The target is thioredoxin: MSQNELKFTNETINSATNVLVAVKATWCGPCQTLTPILEELQSEGHPIYLLDADEHGDFVGMNAIRSVPTMIVFRNGQEVTRTSGLKTKEEIVQLLNKE

The starting antibody Fv, with VH and VL each numbered sequentially: VH: DVQLQESGPSLVKPSQTLSLTCSVTGDSVASKSWSWIRKFPGNRLEYMGYVFVTGFPYYNPSLKSRISITRDTSKNQYYLDLNSVTTEDTATYYCANMGLKYWGQGTLVTVSA VL: DIVLTQSPATLSVTPGNSVSLSCRASQSVYTALHWYQQKSHESPRLLIKAASTLLSGIPSRFSGSGSGTDFTLSINSVETEDFGMYFCQQSWQLPWTFGGGTKLEIK

Modelled complex:
């Protein structure tokens, strides 16, 4: 579990004006390609959290996540968009900036 | 470490439902996702599906109308039901974790009149 | 579905010699390709994950290589305990699929 994942709580979502939460798993092939892209965006200061589905079952259940990878954008505690599957760095930035 | 064990009948008649149980020790069925795989005579392996960590299933489309994968978290078990079996469903059935690192011992199910 | 084609179907080898087993995918699976050994009356044993990562407890004479569509499992100096079936499996696209297997047998 990454240091950023260890800091994730419900308050993280509720207090954030903009946050992307990406749910992944170690057994998921596309997740292995997506992870370094998301980590690069995190290092650039984007508000991104990566969660392992096998360590965050409560989050996965509360948000009705049925597959990995899944990315959800929250603004002020409210889901504004979600997508599943592999995305490019540019597509992920567009998700964060979407309306 | 995680241990998985299949149980259920070794003989099923055509048109019946094949029902198997996977008992898990060393980990929580509720906290992970879990797989079913089968191996046909002649060494062909088929991934059948999984139950996701939330309880939602994925089914191989080749089986979608006949397969059900469910769980009982209070018993730490998950299940395979395969309806309307034929002799072509004769195989060794395995339960496994999602990483396919931990496998049950396998149970041979023969479908025969 | 992604088809994994393993070759050869059977590989006969004298213990002490080295072998390579091939797995080819019908489309790119990147590095989401895994190798298993299965001996008679046993469950599959994961040897190599993600094309090249050797699992803990697997002898170092096993190694994996490749990406995209062409993958190789190598066994340096085959030992008598290595005889059995070998399968590749992809985890890139559901349904996950397995290769048809290579039987490694004593020459």

All structures and changes in binding described here are computed predictions, not laboratory measurements.

The first step, VL W92V, sharply decreases predicted affinity. In the parent sequence, this CDR-L3 tryptophan lies against thioredoxin's Gly29, Pro30 and Leu86. The variant cannot be placed reliably on the target, but valine is probably too short to cover the same surface.

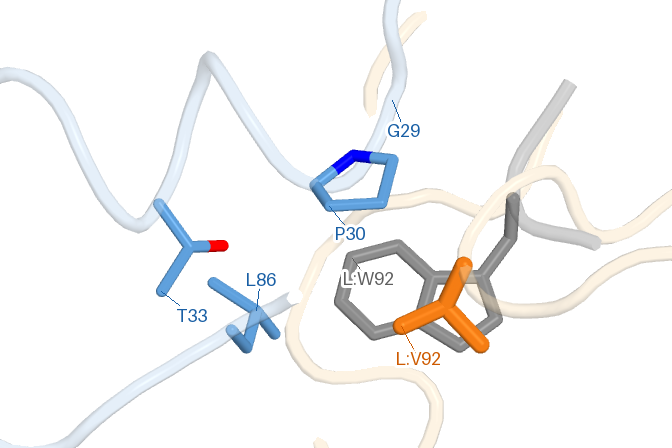
VL W92V beside target Gly29, Pro30, Thr33 and Leu86, with the old side chain gray, the new one orange and the target blue. Each close-up shows one of several predicted models, with close polar atoms joined by dashes; the description keeps to bonds found in a majority of the models.

Next door, VL S91R gives a poorer predicted binder. Serine and arginine both form a backbone-to-backbone hydrogen bond with target Gly29, so the long, charged side chain may be a burden that brings no new interaction.

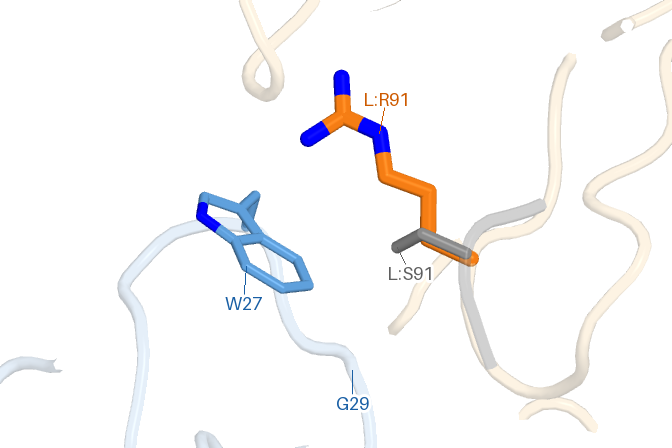
VL S91R near target Trp27 and Gly29.

With VL A32S+S91N, predicted binding is improved, and the pair enters the parent sequence. VL residue 32, in CDR-L1, only grazes target Gly29 before and after. VL Asn91 keeps the backbone bond to Gly29 and adds a hydrogen bond to the backbone of target Trp27. A short amide is well suited to meeting exposed main chain, which could explain the gain, although neither substitution is tested alone.

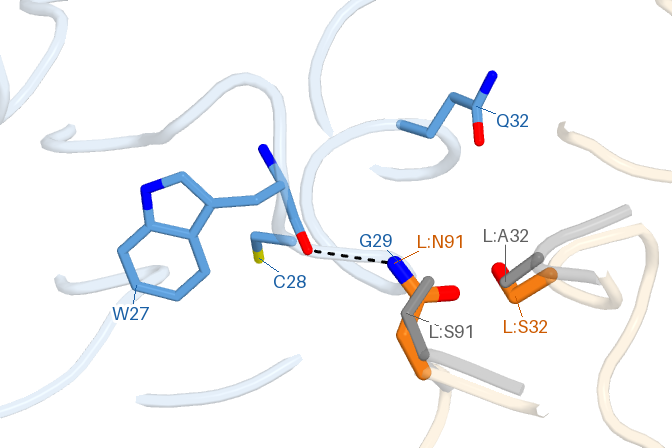
VL A32S+S91N with target Trp27, Cys28, Gly29 and Gln32.

VL T31K leaves predicted binding essentially unchanged and is not kept. Neither threonine nor lysine at this CDR-L1 position makes a lasting contact with thioredoxin.

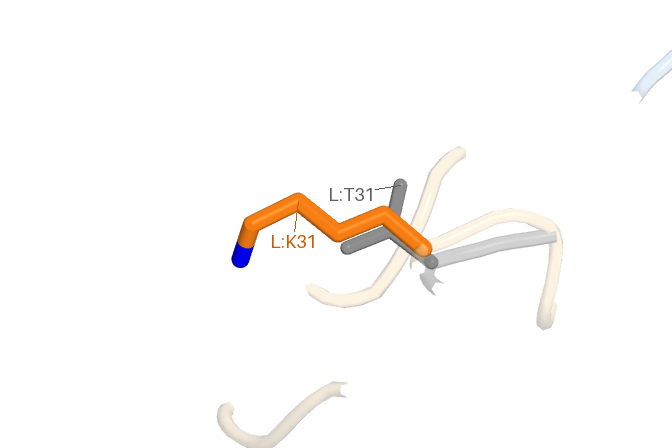
VL T31K, with no target residue close enough to draw.

In CDR-H2, VH V53I is predicted to be tolerated, though the parent sequence keeps valine. Valine brushes target Ala53, Asp54 and Val60, and isoleucine touches Ala53, Gly57 and Val60 just as lightly. These branched, nonpolar side chains seem to do much the same job.

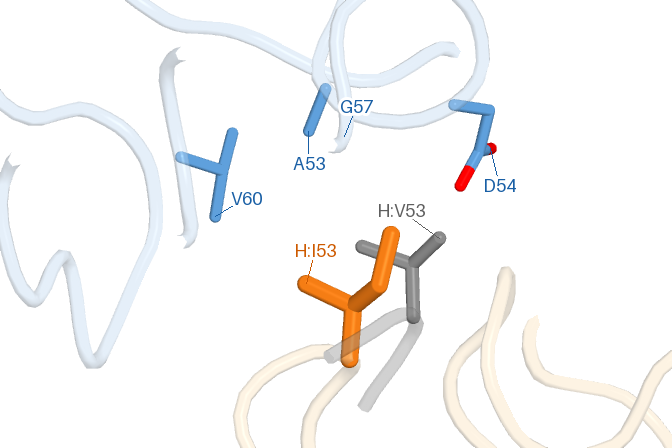
VH V53I near target Ala53, Asp54, Gly57 and Val60.

Predicted affinity holds roughly steady with VH S31N, which is not adopted. This CDR-H1 position has only glancing contact with target Asp54, whichever of the polar residues it carries.

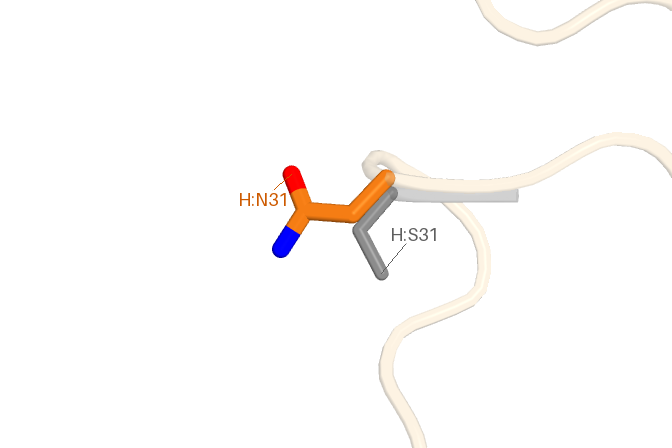
VH S31N, with no target residue within drawing range.

VH F52M is predicted to be tolerated, without displacing the parent sequence. The CDR-H2 phenylalanine rests on target Trp27, Val60 and Arg66, whereas methionine only skims Val60 and Arg66. Meanwhile, VH Ser33 gains a hydrogen bond to target Asp54 and VH Thr54 settles against target Gly57, which may offset the lost packing.

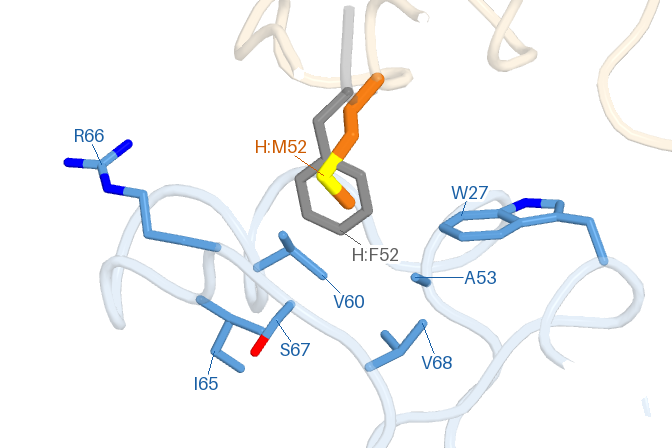
VH F52M among target Trp27, Val60, Arg66 and their neighbors.

VH V53A is predicted to destabilize the complex severely. Valine's light contacts with target Ala53, Asp54 and Val60 disappear with alanine. They seem too slight to explain so large a loss, so the branched side chain may also support the shape of the loop.

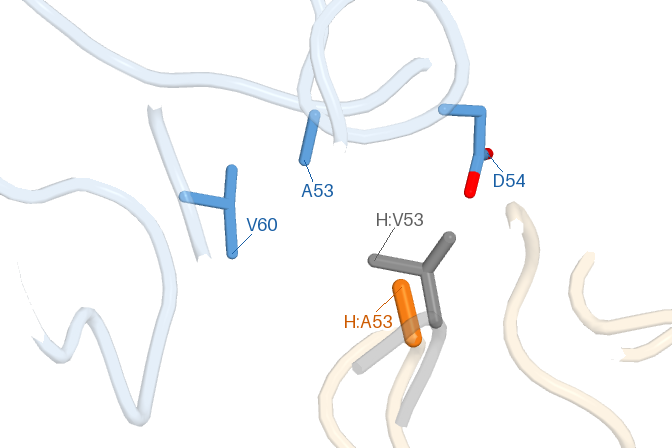
VH V53A facing target Ala53, Asp54 and Val60.

VH T54S increases predicted affinity and is carried forward. Serine preserves this CDR-H2 position's packing against target Val60 and adds a hydrogen bond to the backbone of target Ile65, while VH Phe56 gains contact with target Ala64. Removing threonine's methyl group plausibly lets the hydroxyl approach the main chain.

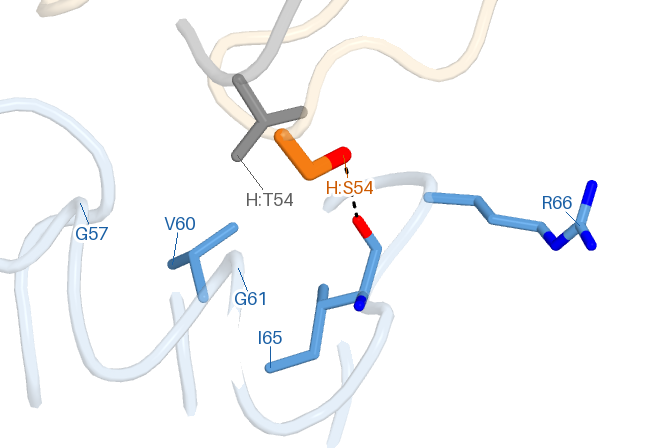
VH T54S with target Val60, Gly61, Ile65 and Arg66.

In CDR-H3, VH G99F is predicted to be highly damaging. Glycine scarcely reaches target Trp27, while phenylalanine presses against it, and VH Phe52 gains contact with target Ala53. These added contacts do not explain the loss; the loop may need glycine's small size or backbone freedom.

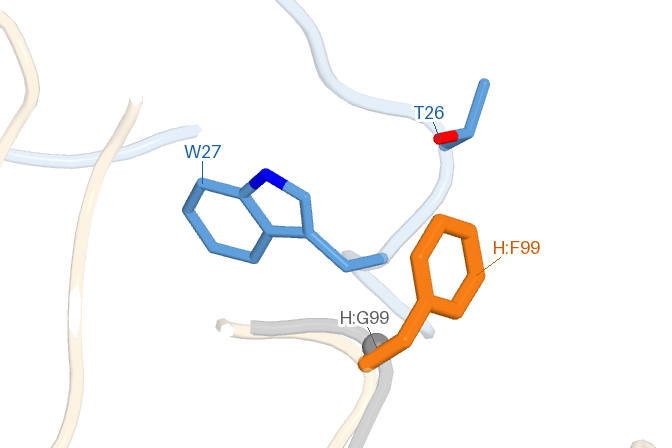
VH G99F beside target Thr26 and Trp27.

VH Y50V+S54Y yields a much poorer predicted binder. In the parent sequence, VH Tyr50 lightly touches target Arg66 and Ser67, and VH Ser54 bonds to the backbone of target Ile65. No dependable arrangement emerges for the variant. Tyrosine may be too bulky for the serine's place, but the effects of the substitutions cannot be separated.

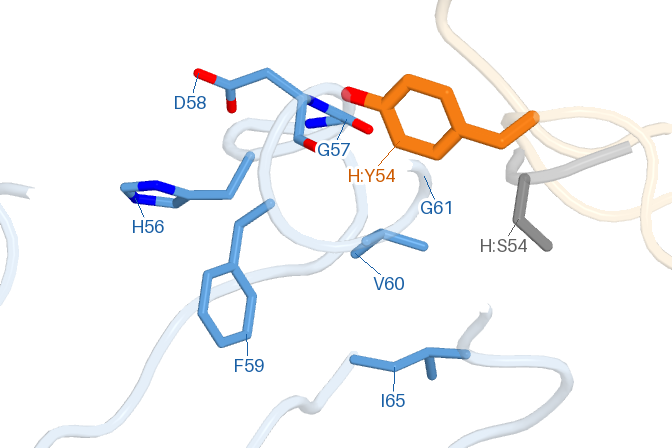
VH S54Y laid onto the parent's pose, near target Gly57, Val60, Gly61 and Ile65.

Predicted binding is reduced by VH F52L. In the current parent sequence, the phenylalanine contacts target Trp27, Val60, Ile65, Arg66, Ser67 and Val68, of which leucine retains only Trp27 and Arg66. The bond from VH Ser54 to target Ile65 is lost too, as is packing of VH Val53 on target Val60 and VL Trp92 on target Thr33. New contacts, including hydrogen bonds from VH Ser33 to target Asp54 and VH Tyr50 to the target's Arg66 backbone, apparently fail to compensate. Branched leucine may fit here less easily than a flat ring or a flexible methionine.

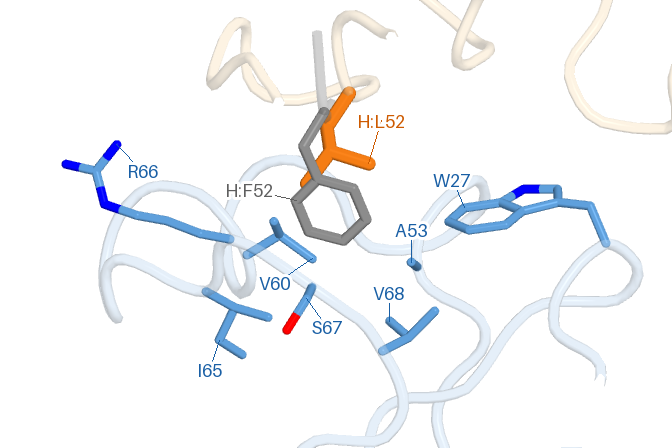
VH F52L among target Trp27, Val60 and Ile65 through Val68.

VH S33G+F56H greatly decreases predicted affinity. Glycine in CDR-H1 gives up serine's faint contact with target Trp27. Histidine in CDR-H2 stays against target Arg66 and even hydrogen-bonds to it, but lacks phenylalanine's contact with target Ala64, and VH Ser54 no longer rests on target Val60. Lost packing may outweigh the new bond, though either substitution could be responsible.

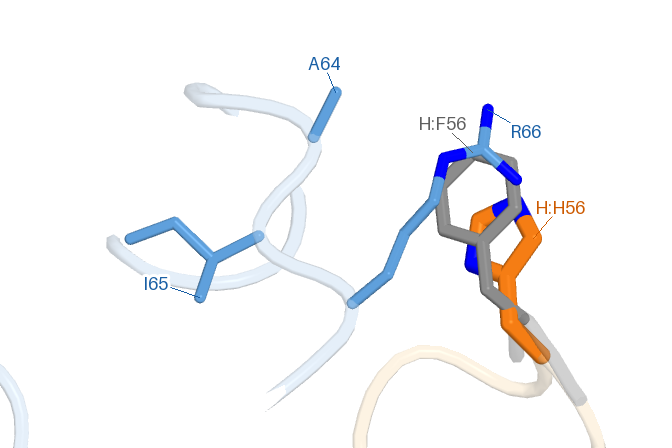
VH F56H beside target Ala64, Ile65 and Arg66.

The next step, VH S31H+F52S, is predicted to destabilize the complex strongly. The variant has no trustworthy binding geometry to inspect. VH Ser31 only grazes target Asp54, whereas VH Phe52 covers a broad patch, so loss of the ring is the likelier cause, though this step does not isolate it.

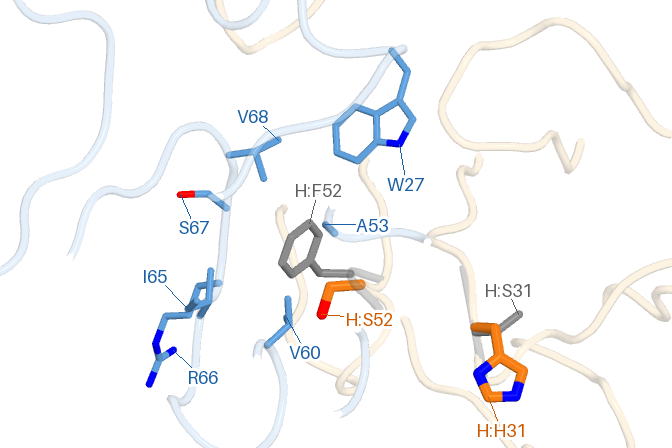
VH S31H+F52S laid onto the parent's pose, with target Trp27, Val60 and Ile65 through Val68.

Predicted binding is greatly reduced with VH M98F + VL N91L. Both original residues engage target Trp27, the CDR-H3 methionine by packing and the asparagine by a hydrogen bond to its backbone. The new contacts are uncertain, but leucine's side chain cannot form that bond and phenylalanine may crowd the tryptophan. Either or both could matter.

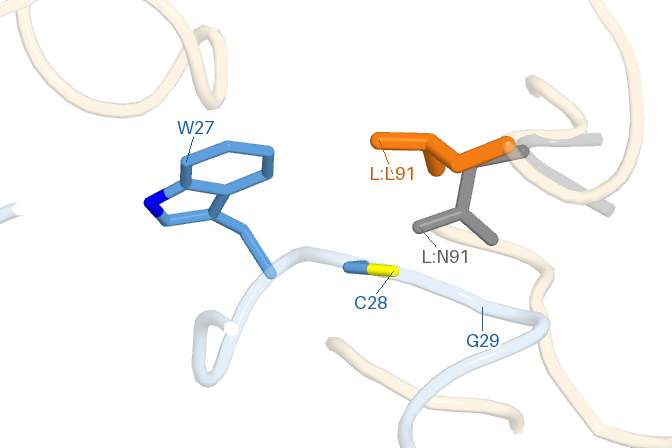
VL N91L near target Trp27, Cys28 and Gly29.

VH F52Q makes a far poorer predicted binder. Glutamine hydrogen-bonds to the backbone of target Ile65 but supplies none of the ring's packing. VH Ser54 loses its own bond to that backbone, and VH Val53 and Phe56 lose their packing on target Val60 and Ala64, respectively. A polar amide appears ill suited to this largely nonpolar patch.

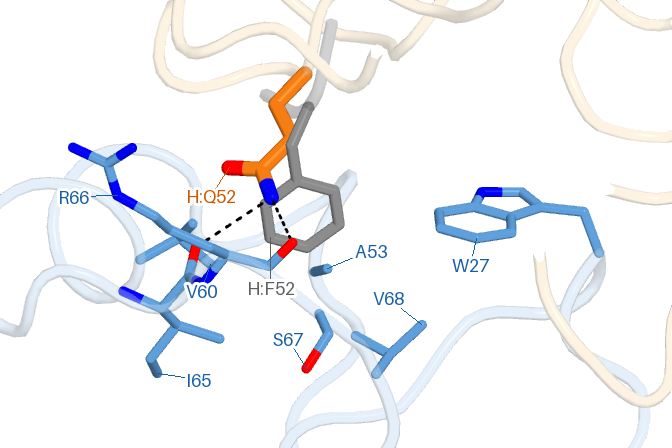
VH F52Q among target Trp27, Val60, Ile65 and Arg66.

VH F56A + VL W96I is predicted to be very damaging. Alanine still meets target Arg66 but not Ala64, and isoleucine in CDR-L3 fails to maintain tryptophan's contact with target Trp27. Both substitutions remove aromatic surface, which probably underlies the loss, though their shares are unknown.

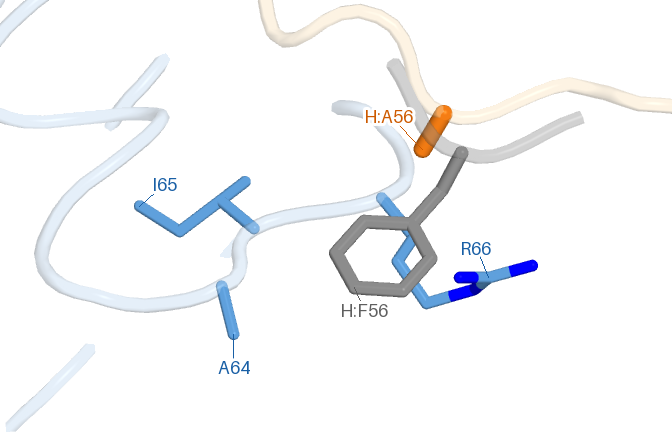
VH F56A beside target Ala64, Ile65 and Arg66.

The best design carries VL A32S+S91N and VH T54S, and is a far better predicted binder than the starting Fv: VH: DVQLQESGPSLVKPSQTLSLTCSVTGDSVASKSWSWIRKFPGNRLEYMGYVFVSGFPYYNPSLKSRISITRDTSKNQYYLDLNSVTTEDTATYYCANMGLKYWGQGTLVTVSA VL: DIVLTQSPATLSVTPGNSVSLSCRASQSVYTSLHWYQQKSHESPRLLIKAASTLLSGIPSRFSGSGSGTDFTLSINSVETEDFGMYFCQQNWQLPWTFGGGTKLEIK

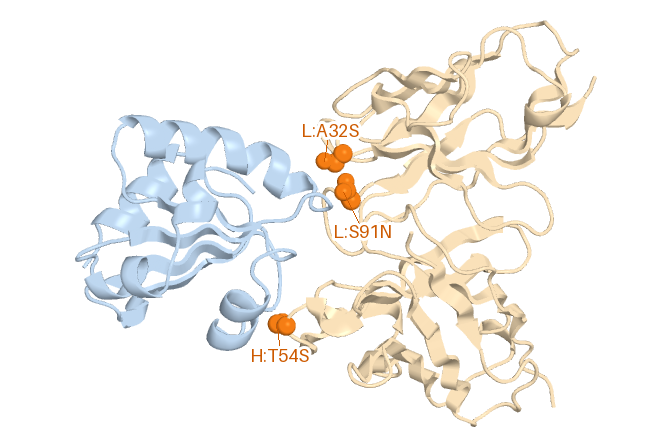
The whole final complex, with thioredoxin pale blue, the Fv pale orange and the side chains changed by VL A32S+S91N and VH T54S as orange spheres.

Against thioredoxin, the predictions favor broad nonpolar packing with compact polar residues that reach the target's backbone. Target Trp27 is surrounded by VH Phe52, VH Met98 and VL Trp96, while VL Trp92 covers target Gly29, Pro30, Thr33 and Leu86. VH Phe56 lies on target Ala64 and Arg66, and VH Lys32, which is never varied, on target Asp54. VH position 52 favors phenylalanine, with methionine tolerated in an earlier parent sequence, and VH position 53 favors valine or isoleucine. The backbones of target Ile65 and Trp27 are best met by serine at VH 54 and asparagine at VL 91, the latter accompanied by VL Ser32.

The predictions argue against trading the interface aromatics for small or polar residues, trimming VH Val53, placing arginine at VL 91 or putting a large ring in place of VH Gly99. An added hydrogen bond tends to accompany better predicted binding only when the surrounding packing is preserved.